Side-chain substitutions in a minibinder against a Brevundimonas DUF6074 protein

The target is a DUF6074 family protein from Brevundimonas, possibly a single domain of it: MAEMIPFPLAARRRFIDRQAAVALGMKADSGERHILRTVQQQADILLRKGVSPDRVHRESASLEAELRAALWRAVLTPGGAI

The starting design is a 72-residue minibinder: MTAEEEREQVKRAFAFLAGQIVSWLNEKEREEIRRWFDKLAKAPPGELEKVVAEGRRLFRRLFEIAAARAAA

The site has two neighboring parts. On one target helix, Trp72, Val75 and Leu76 meet side chains from helices 1 and 3 of the binder, which also reach Ile82 in the target's terminal loop. Alongside, target residues Ala23, Ala28, Gly31, Glu32 and Leu71 form a patch around the binder's Phe16.

All structures and changes in binding described here come from computation, and none has been measured. Each variant makes one substitution in the template, meaning the best design so far, and is compared with it.

1. What does F59W, a larger aromatic ring in helix 3, do? Predicted binding is reduced. The binder's Phe59 rests against target Trp72, and with tryptophan in its place the complex has no reliable modelled arrangement. The double ring may be too bulky for this spot, though there are no dependable new contacts to confirm that.

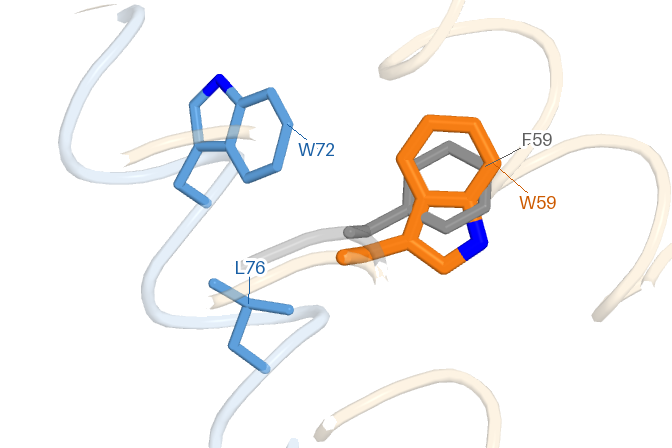
F59W beside target Trp72 and Leu76, with the old side chain in gray, the new one in orange and the target's residues in blue. Throughout, dashed lines are the polar contacts of just the one model drawn; the text goes by what most predictions agree on, which may be fewer bonds.

2. How does the same exchange fare in helix 1, as F14W? It is expected to reduce affinity. In the template, Phe14 lies against target Val75 and Ile82, two branched hydrophobic residues. The variant cannot be placed on the target with confidence. Since tryptophan is also largely hydrophobic, its size or shape is the likelier difficulty.

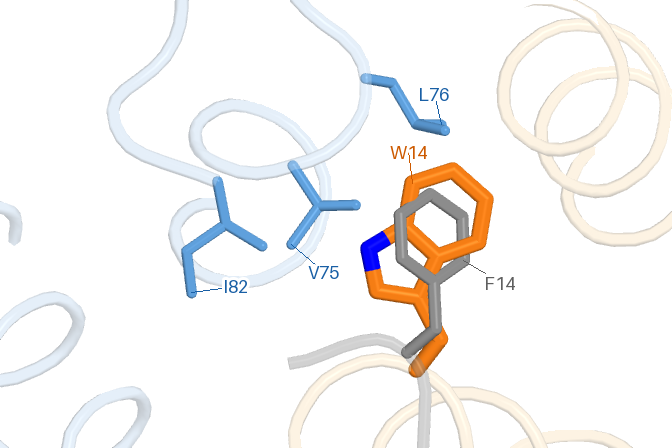
F14W with target Val75, Leu76 and Ile82.

3. What happens when R56A trims a helix 3 arginine to a methyl group? Predicted binding falls sharply. The binder's Arg56 hydrogen bonds to the backbone of target Val75 and Ile82 and lies along Leu76, Thr77 and Pro78, linking the end of a helix to the tail. Alanine has neither the reach nor the side-chain donors for this, which probably explains why no convincing complex emerges.

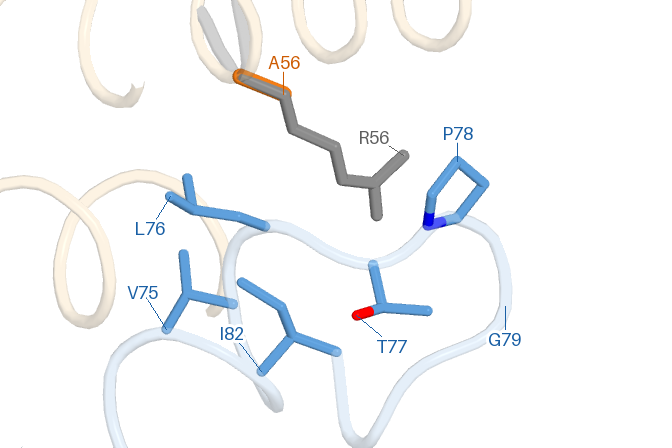
R56A, overlaid on the template's pose, with target Val75, Leu76, Thr77, Pro78 and Ile82.

4. Can a hydrophobic residue stand in for a helix 1 glutamine, as in Q20L? This substitution is expected to reduce affinity greatly. The template's Gln20 forms a hydrogen bond with target Trp72. Leucine is similar in size but has no polar group, and the variant's position on the target becomes uncertain. This edge of the site seems to suit a polar side chain.

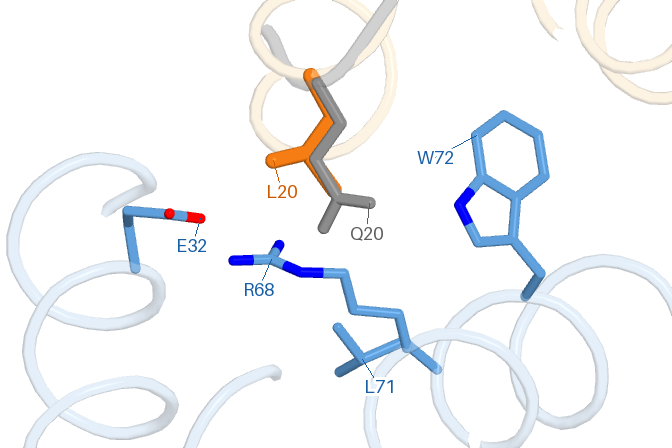
Q20L, superimposed on the template's pose, with target Glu32, Arg68, Leu71 and Trp72.

5. What about Q20E, which keeps glutamine's shape and adds a charge? Predicted binding is reduced, though less than with leucine. Glutamate could in principle still accept a hydrogen bond from target Trp72, but there is no trustworthy structure to show it. The target has both Arg68 and Glu32 nearby, so a neutral amide may suit these mixed surroundings better than an acid.

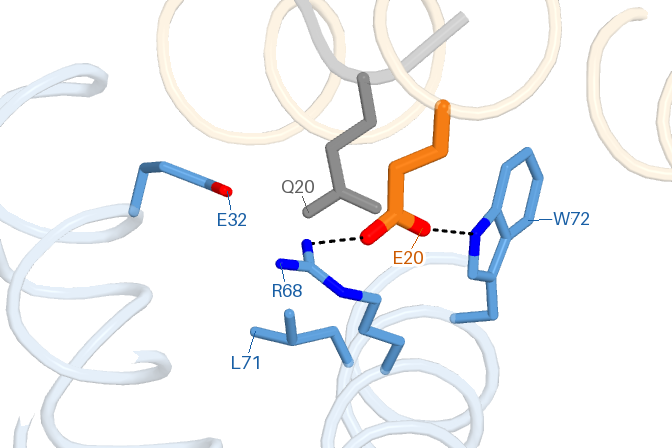
Q20E among target Glu32, Arg68, Leu71 and Trp72.

6. How does L17D, a short acid in helix 1, affect the design? The predicted loss of binding is large. The binder's Leu17 sits against target Trp72 and Val75 in the middle of the interface, whereas the aspartate variant finds no well-defined placement. Burying a charge against nonpolar groups means stripping away its water with little in return, a likely cause here.

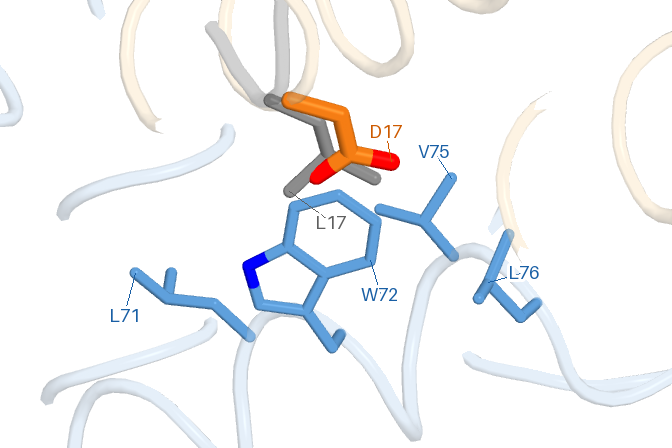
L17D, laid over the template's pose, with target Leu71, Trp72, Val75 and Leu76.

7. Does one added hydroxyl, in F59Y, make a difference? It does, and predicted binding is reduced. The contact between the binder's Phe59 and target Trp72 gives way to an uncertain complex. Tyrosine and tryptophan both add bulk and a polar group, so the two results suggest a preference for the plain phenyl ring.

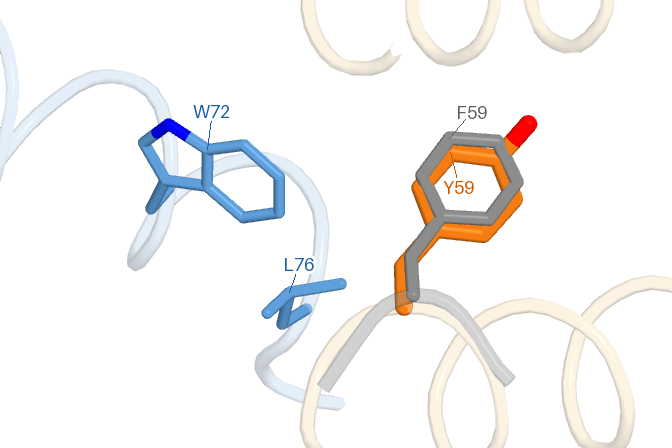
F59Y next to target Trp72 and Leu76.

8. What comes of reversing a charge early in helix 1 with E6R? Predicted binding is improved, and this variant becomes the template. The binder's Glu6 has no consistent target contact, and Arg6 only grazes target Ile82. Meanwhile, binder Phe14 loses its contact with Ile82, and binder Gln20 its hydrogen bond to target Trp72. These contacts do not explain the gain. One possibility is attraction to the terminal carboxylate at Ile82, where the modelled target chain ends.

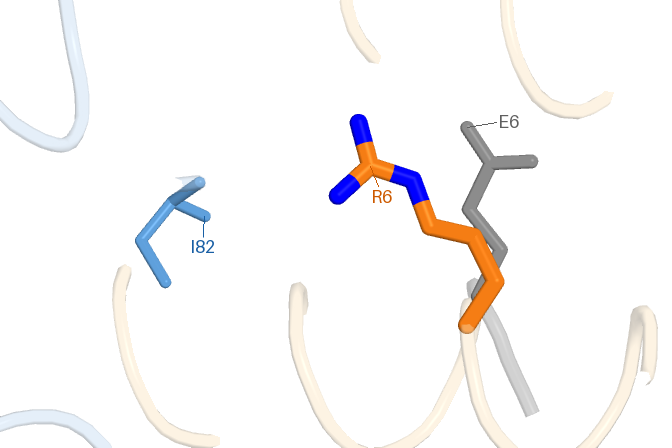
E6R near target Ile82.

9. And if R12N swaps a helix 1 arginine for a small, neutral amide? The substitution is expected to enhance affinity, and it joins E6R in the template. The binder's Arg12 brushes target Leu24, Gly25, Met26 and Lys27, while Asn12 lightly touches just the last two. The hydrogen bond from binder Gln20 to target Trp72 also returns. Taking a positive charge away from target Lys27 plausibly relieves some repulsion.

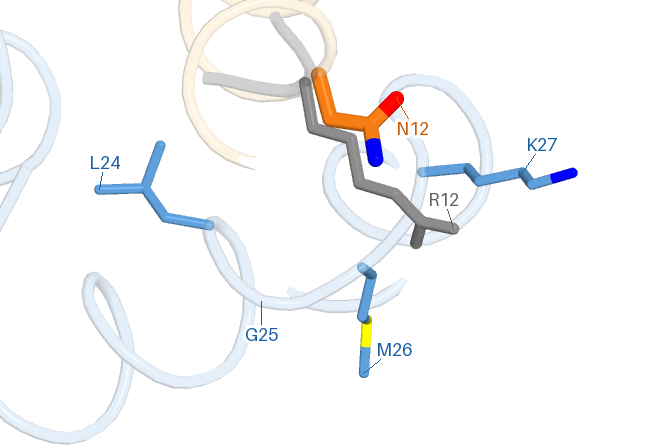
R12N with target Leu24, Gly25, Met26 and Lys27.

10. How does the design respond to F16Y in helix 1? Predicted binding is reduced. Like phenylalanine, the binder's Tyr16 contacts target Ala23, Ala28, Gly31, Glu32 and Leu71. It also adds hydrogen bonds to the backbone of Gly31 and Glu32 and to the Glu32 side chain. Extra hydrogen bonds need not be a net gain: these may fail to repay the cost of taking a hydroxyl out of water and fitting it into a tight space.

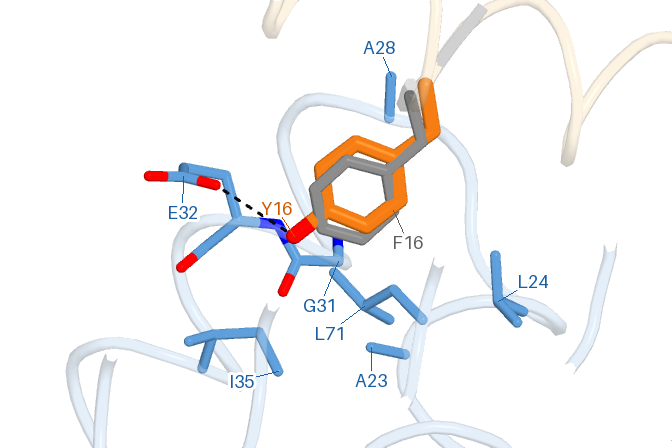
F16Y with target Ala23, Ala28, Gly31, Glu32 and Leu71.

11. What does an aromatic ring do at position 17, in L17Y? It is expected to reduce affinity severely. In the current template, Leu17 fits against target Leu71, Trp72 and Val75. With tyrosine, the binder has no dependable bound position. A long, rigid ring with a polar tip is probably a poor match for this nonpolar surface.

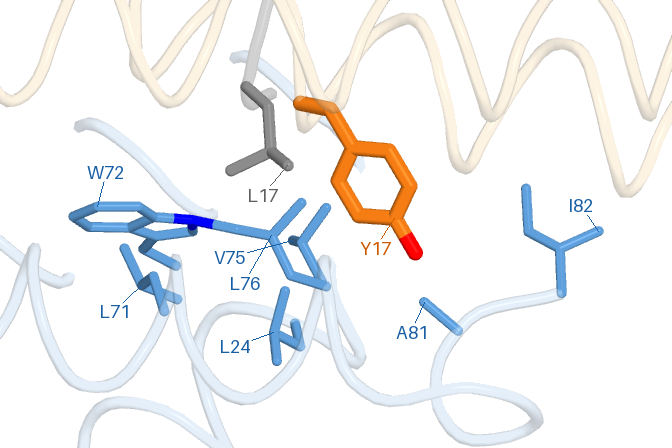
L17Y with target residues including Leu71, Trp72, Val75 and Leu76.

12. What is the effect of R60D, a charge reversal in helix 3? Predicted binding is much reduced. The binder's Arg60 donates a hydrogen bond to the backbone of target Leu76, and the variant yields no credible bound structure. Backbone carbonyls near the end of a helix carry partial negative charge, which would favor a long, positive donor over a short acid.

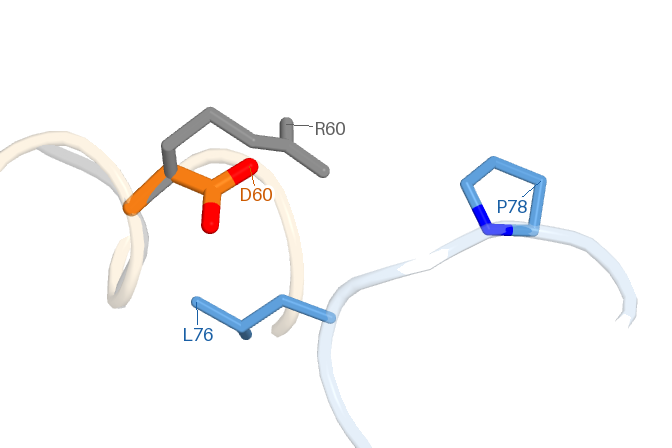
R60D, overlaid on the template's pose, with target Leu76 and Pro78.

13. How does L17F, a ring without the hydroxyl, compare? Predicted binding drops steeply. The binder's Phe17 keeps leucine's contacts with target Trp72 and Val75 but trades Leu71 for Leu76. Elsewhere, binder Ala13 gains target Leu24 and binder Arg56 gains target Pro78, while binder Ile21 and Phe59 both lose Trp72. The ring appears to disturb the packing around that tryptophan. Taken with aspartate and tyrosine, this suggests that position 17 needs leucine's shape as well as its hydrophobicity.

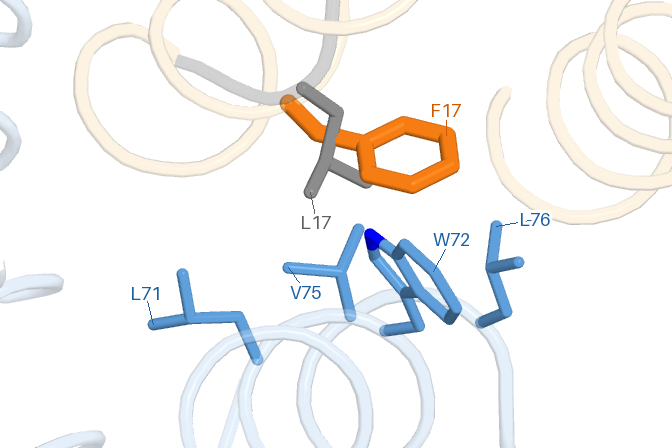
L17F with target Leu71, Trp72, Val75 and Leu76.

14. What if F16N makes position 16 small and polar? The variant is expected to bind less well. Its Asn16 only skims the five target residues that Phe16 presses against, and binder Phe59 loses contact with target Trp72. Asparagine probably underfills the patch and offers too little nonpolar surface.

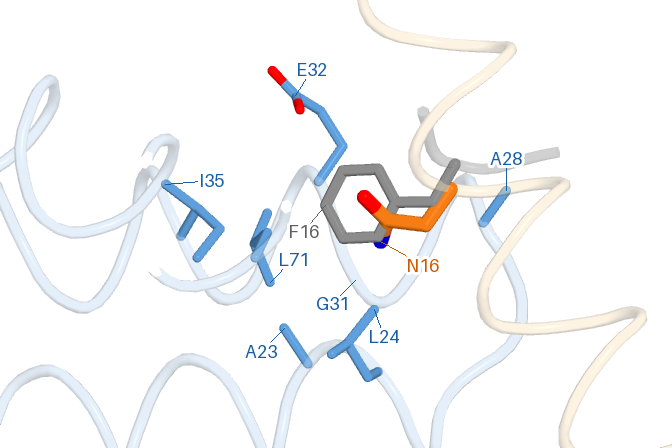
F16N facing target Ala23, Ala28, Gly31, Glu32 and Leu71.

15. Does V52I, one more carbon in helix 3, matter? Predicted binding is essentially unchanged, so the template keeps valine. Neither Val52 nor Ile52 of the binder makes a lasting contact with the target, which fits a neutral result for such a conservative exchange.

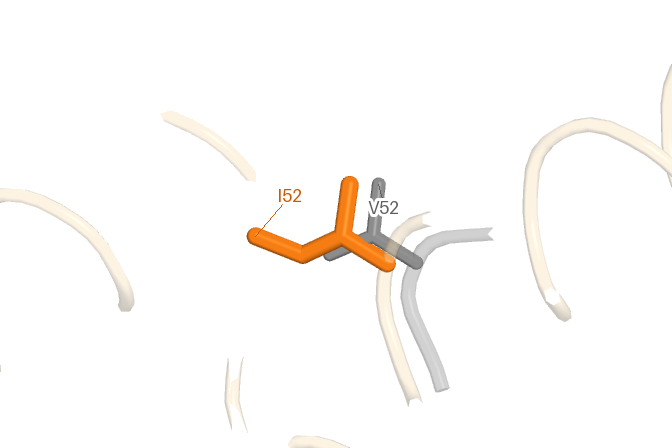
V52I, with no target residue close enough to be drawn.

16. What follows from I21M, a more flexible side chain in helix 1? Predicted binding is reduced. The binder's Ile21 and Met21 both lie against target Trp72, so the contacts alone do not account for the difference. Methionine has more freedom to lose on binding, and the stiffer isoleucine may present a better-prepared surface.

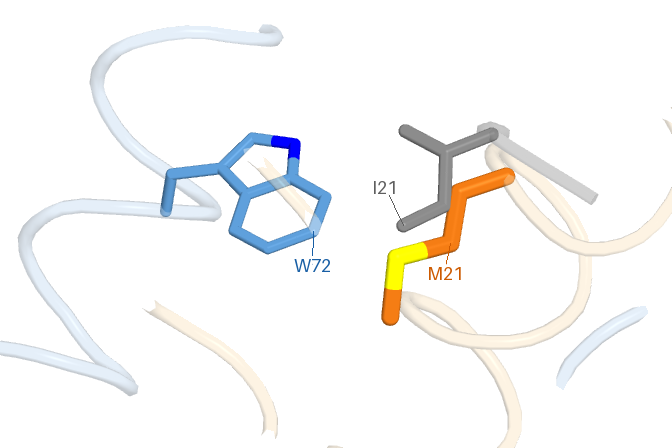
I21M beside target Trp72.

17. How about W24Y, one aromatic for another in helix 1? Expected affinity stays about the same, and the substitution is not carried forward. The binder's residue 24 has no persistent contact with the target in either form, so the choice between these rings seems to matter little to the interface.

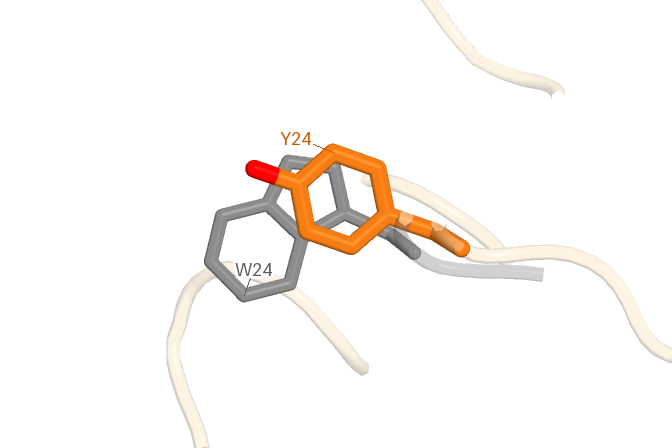
W24Y, with no target residue near enough to show.

18. What does an aliphatic side chain do at position 16, in F16L? Predicted binding is greatly improved, making this variant the template. The binder's Leu16 keeps the contacts with target Ala23, Ala28, Gly31, Glu32 and Leu71, and a salt bridge appears between binder Glu8 and target Lys27. A compact hydrophobic residue may let helix 1 settle more comfortably. That reading also fits the other variants here, with tyrosine too large and asparagine too polar.

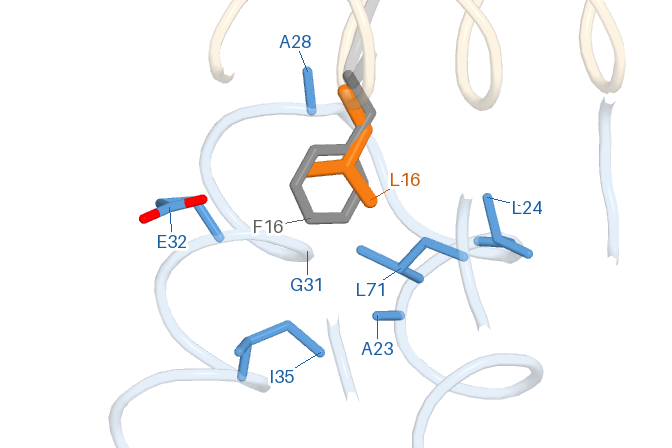
F16L among target Ala23, Ala28, Gly31, Glu32 and Leu71.

19. Does lengthening a helix 1 amide with N12Q change anything? Predicted binding is about level, and the template retains asparagine. By now the binder's Asn12 rests against target Met26 and Lys27. Gln12 keeps the Lys27 contact and hydrogen bonds to the backbone of target Ala28, but the Met26 contact and binder Glu8's salt bridge are lost. The gain and losses may roughly cancel.

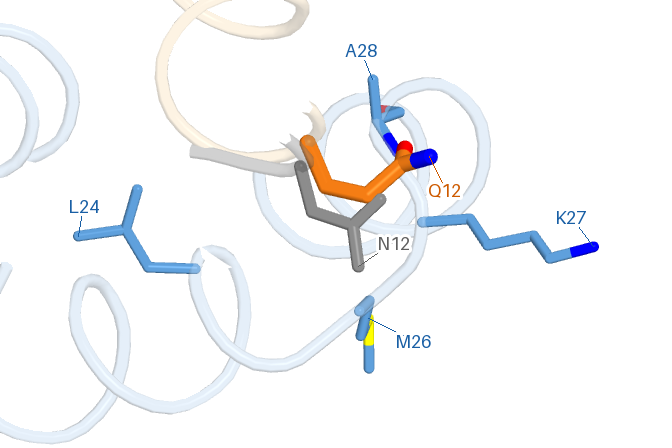
N12Q with target Leu24, Met26, Lys27 and Ala28.

The best design overall is E6R+R12N+F16L, with a confidently modelled interface and far better predicted binding than the start: MTAEERREQVKNAFALLAGQIVSWLNEKEREEIRRWFDKLAKAPPGELEKVVAEGRRLFRRLFEIAAARAAA

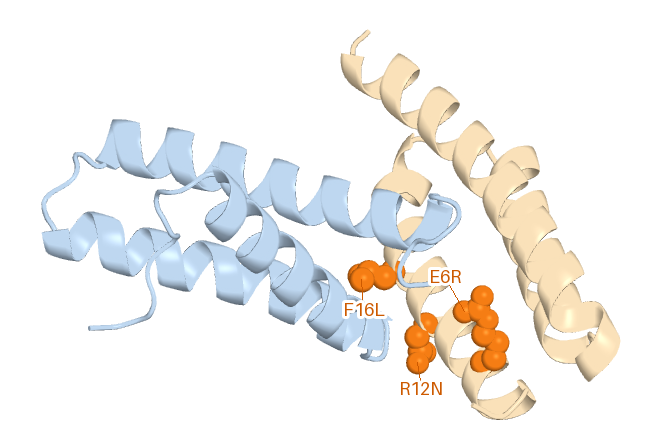
The final complex, with the target in pale blue, the binder in pale orange and the side chains changed by E6R+R12N+F16L as orange spheres.

The predictions favor a binder with a closely fitted hydrophobic center. Leucine at position 16 suits the target patch around Ala23, Gly31 and Leu71, and leucine at 17 suits target Leu71, Trp72 and Val75. The binder's Ile21, Phe59 and Phe63 gather around Trp72, while its Phe14 covers Val75. Aromatic or polar residues at 16 and especially 17 are disfavored, as are larger rings at 14 and 59 and methionine at 21.

Around that center, the predictions favor arginines at binder positions 56 and 60 to hydrogen bond with the target's backbone, and a neutral glutamine at 20 beside target Trp72. Alanine at 56, aspartate at 60 and leucine at 20 each carry a large predicted cost. Near target Lys27, a neutral amide at binder position 12 does better than arginine, and binder Glu8 can supply a salt bridge. Arginine is preferred to glutamate at 6, for reasons the contacts leave open, while positions 24 and 52 tolerate the conservative substitutions tried.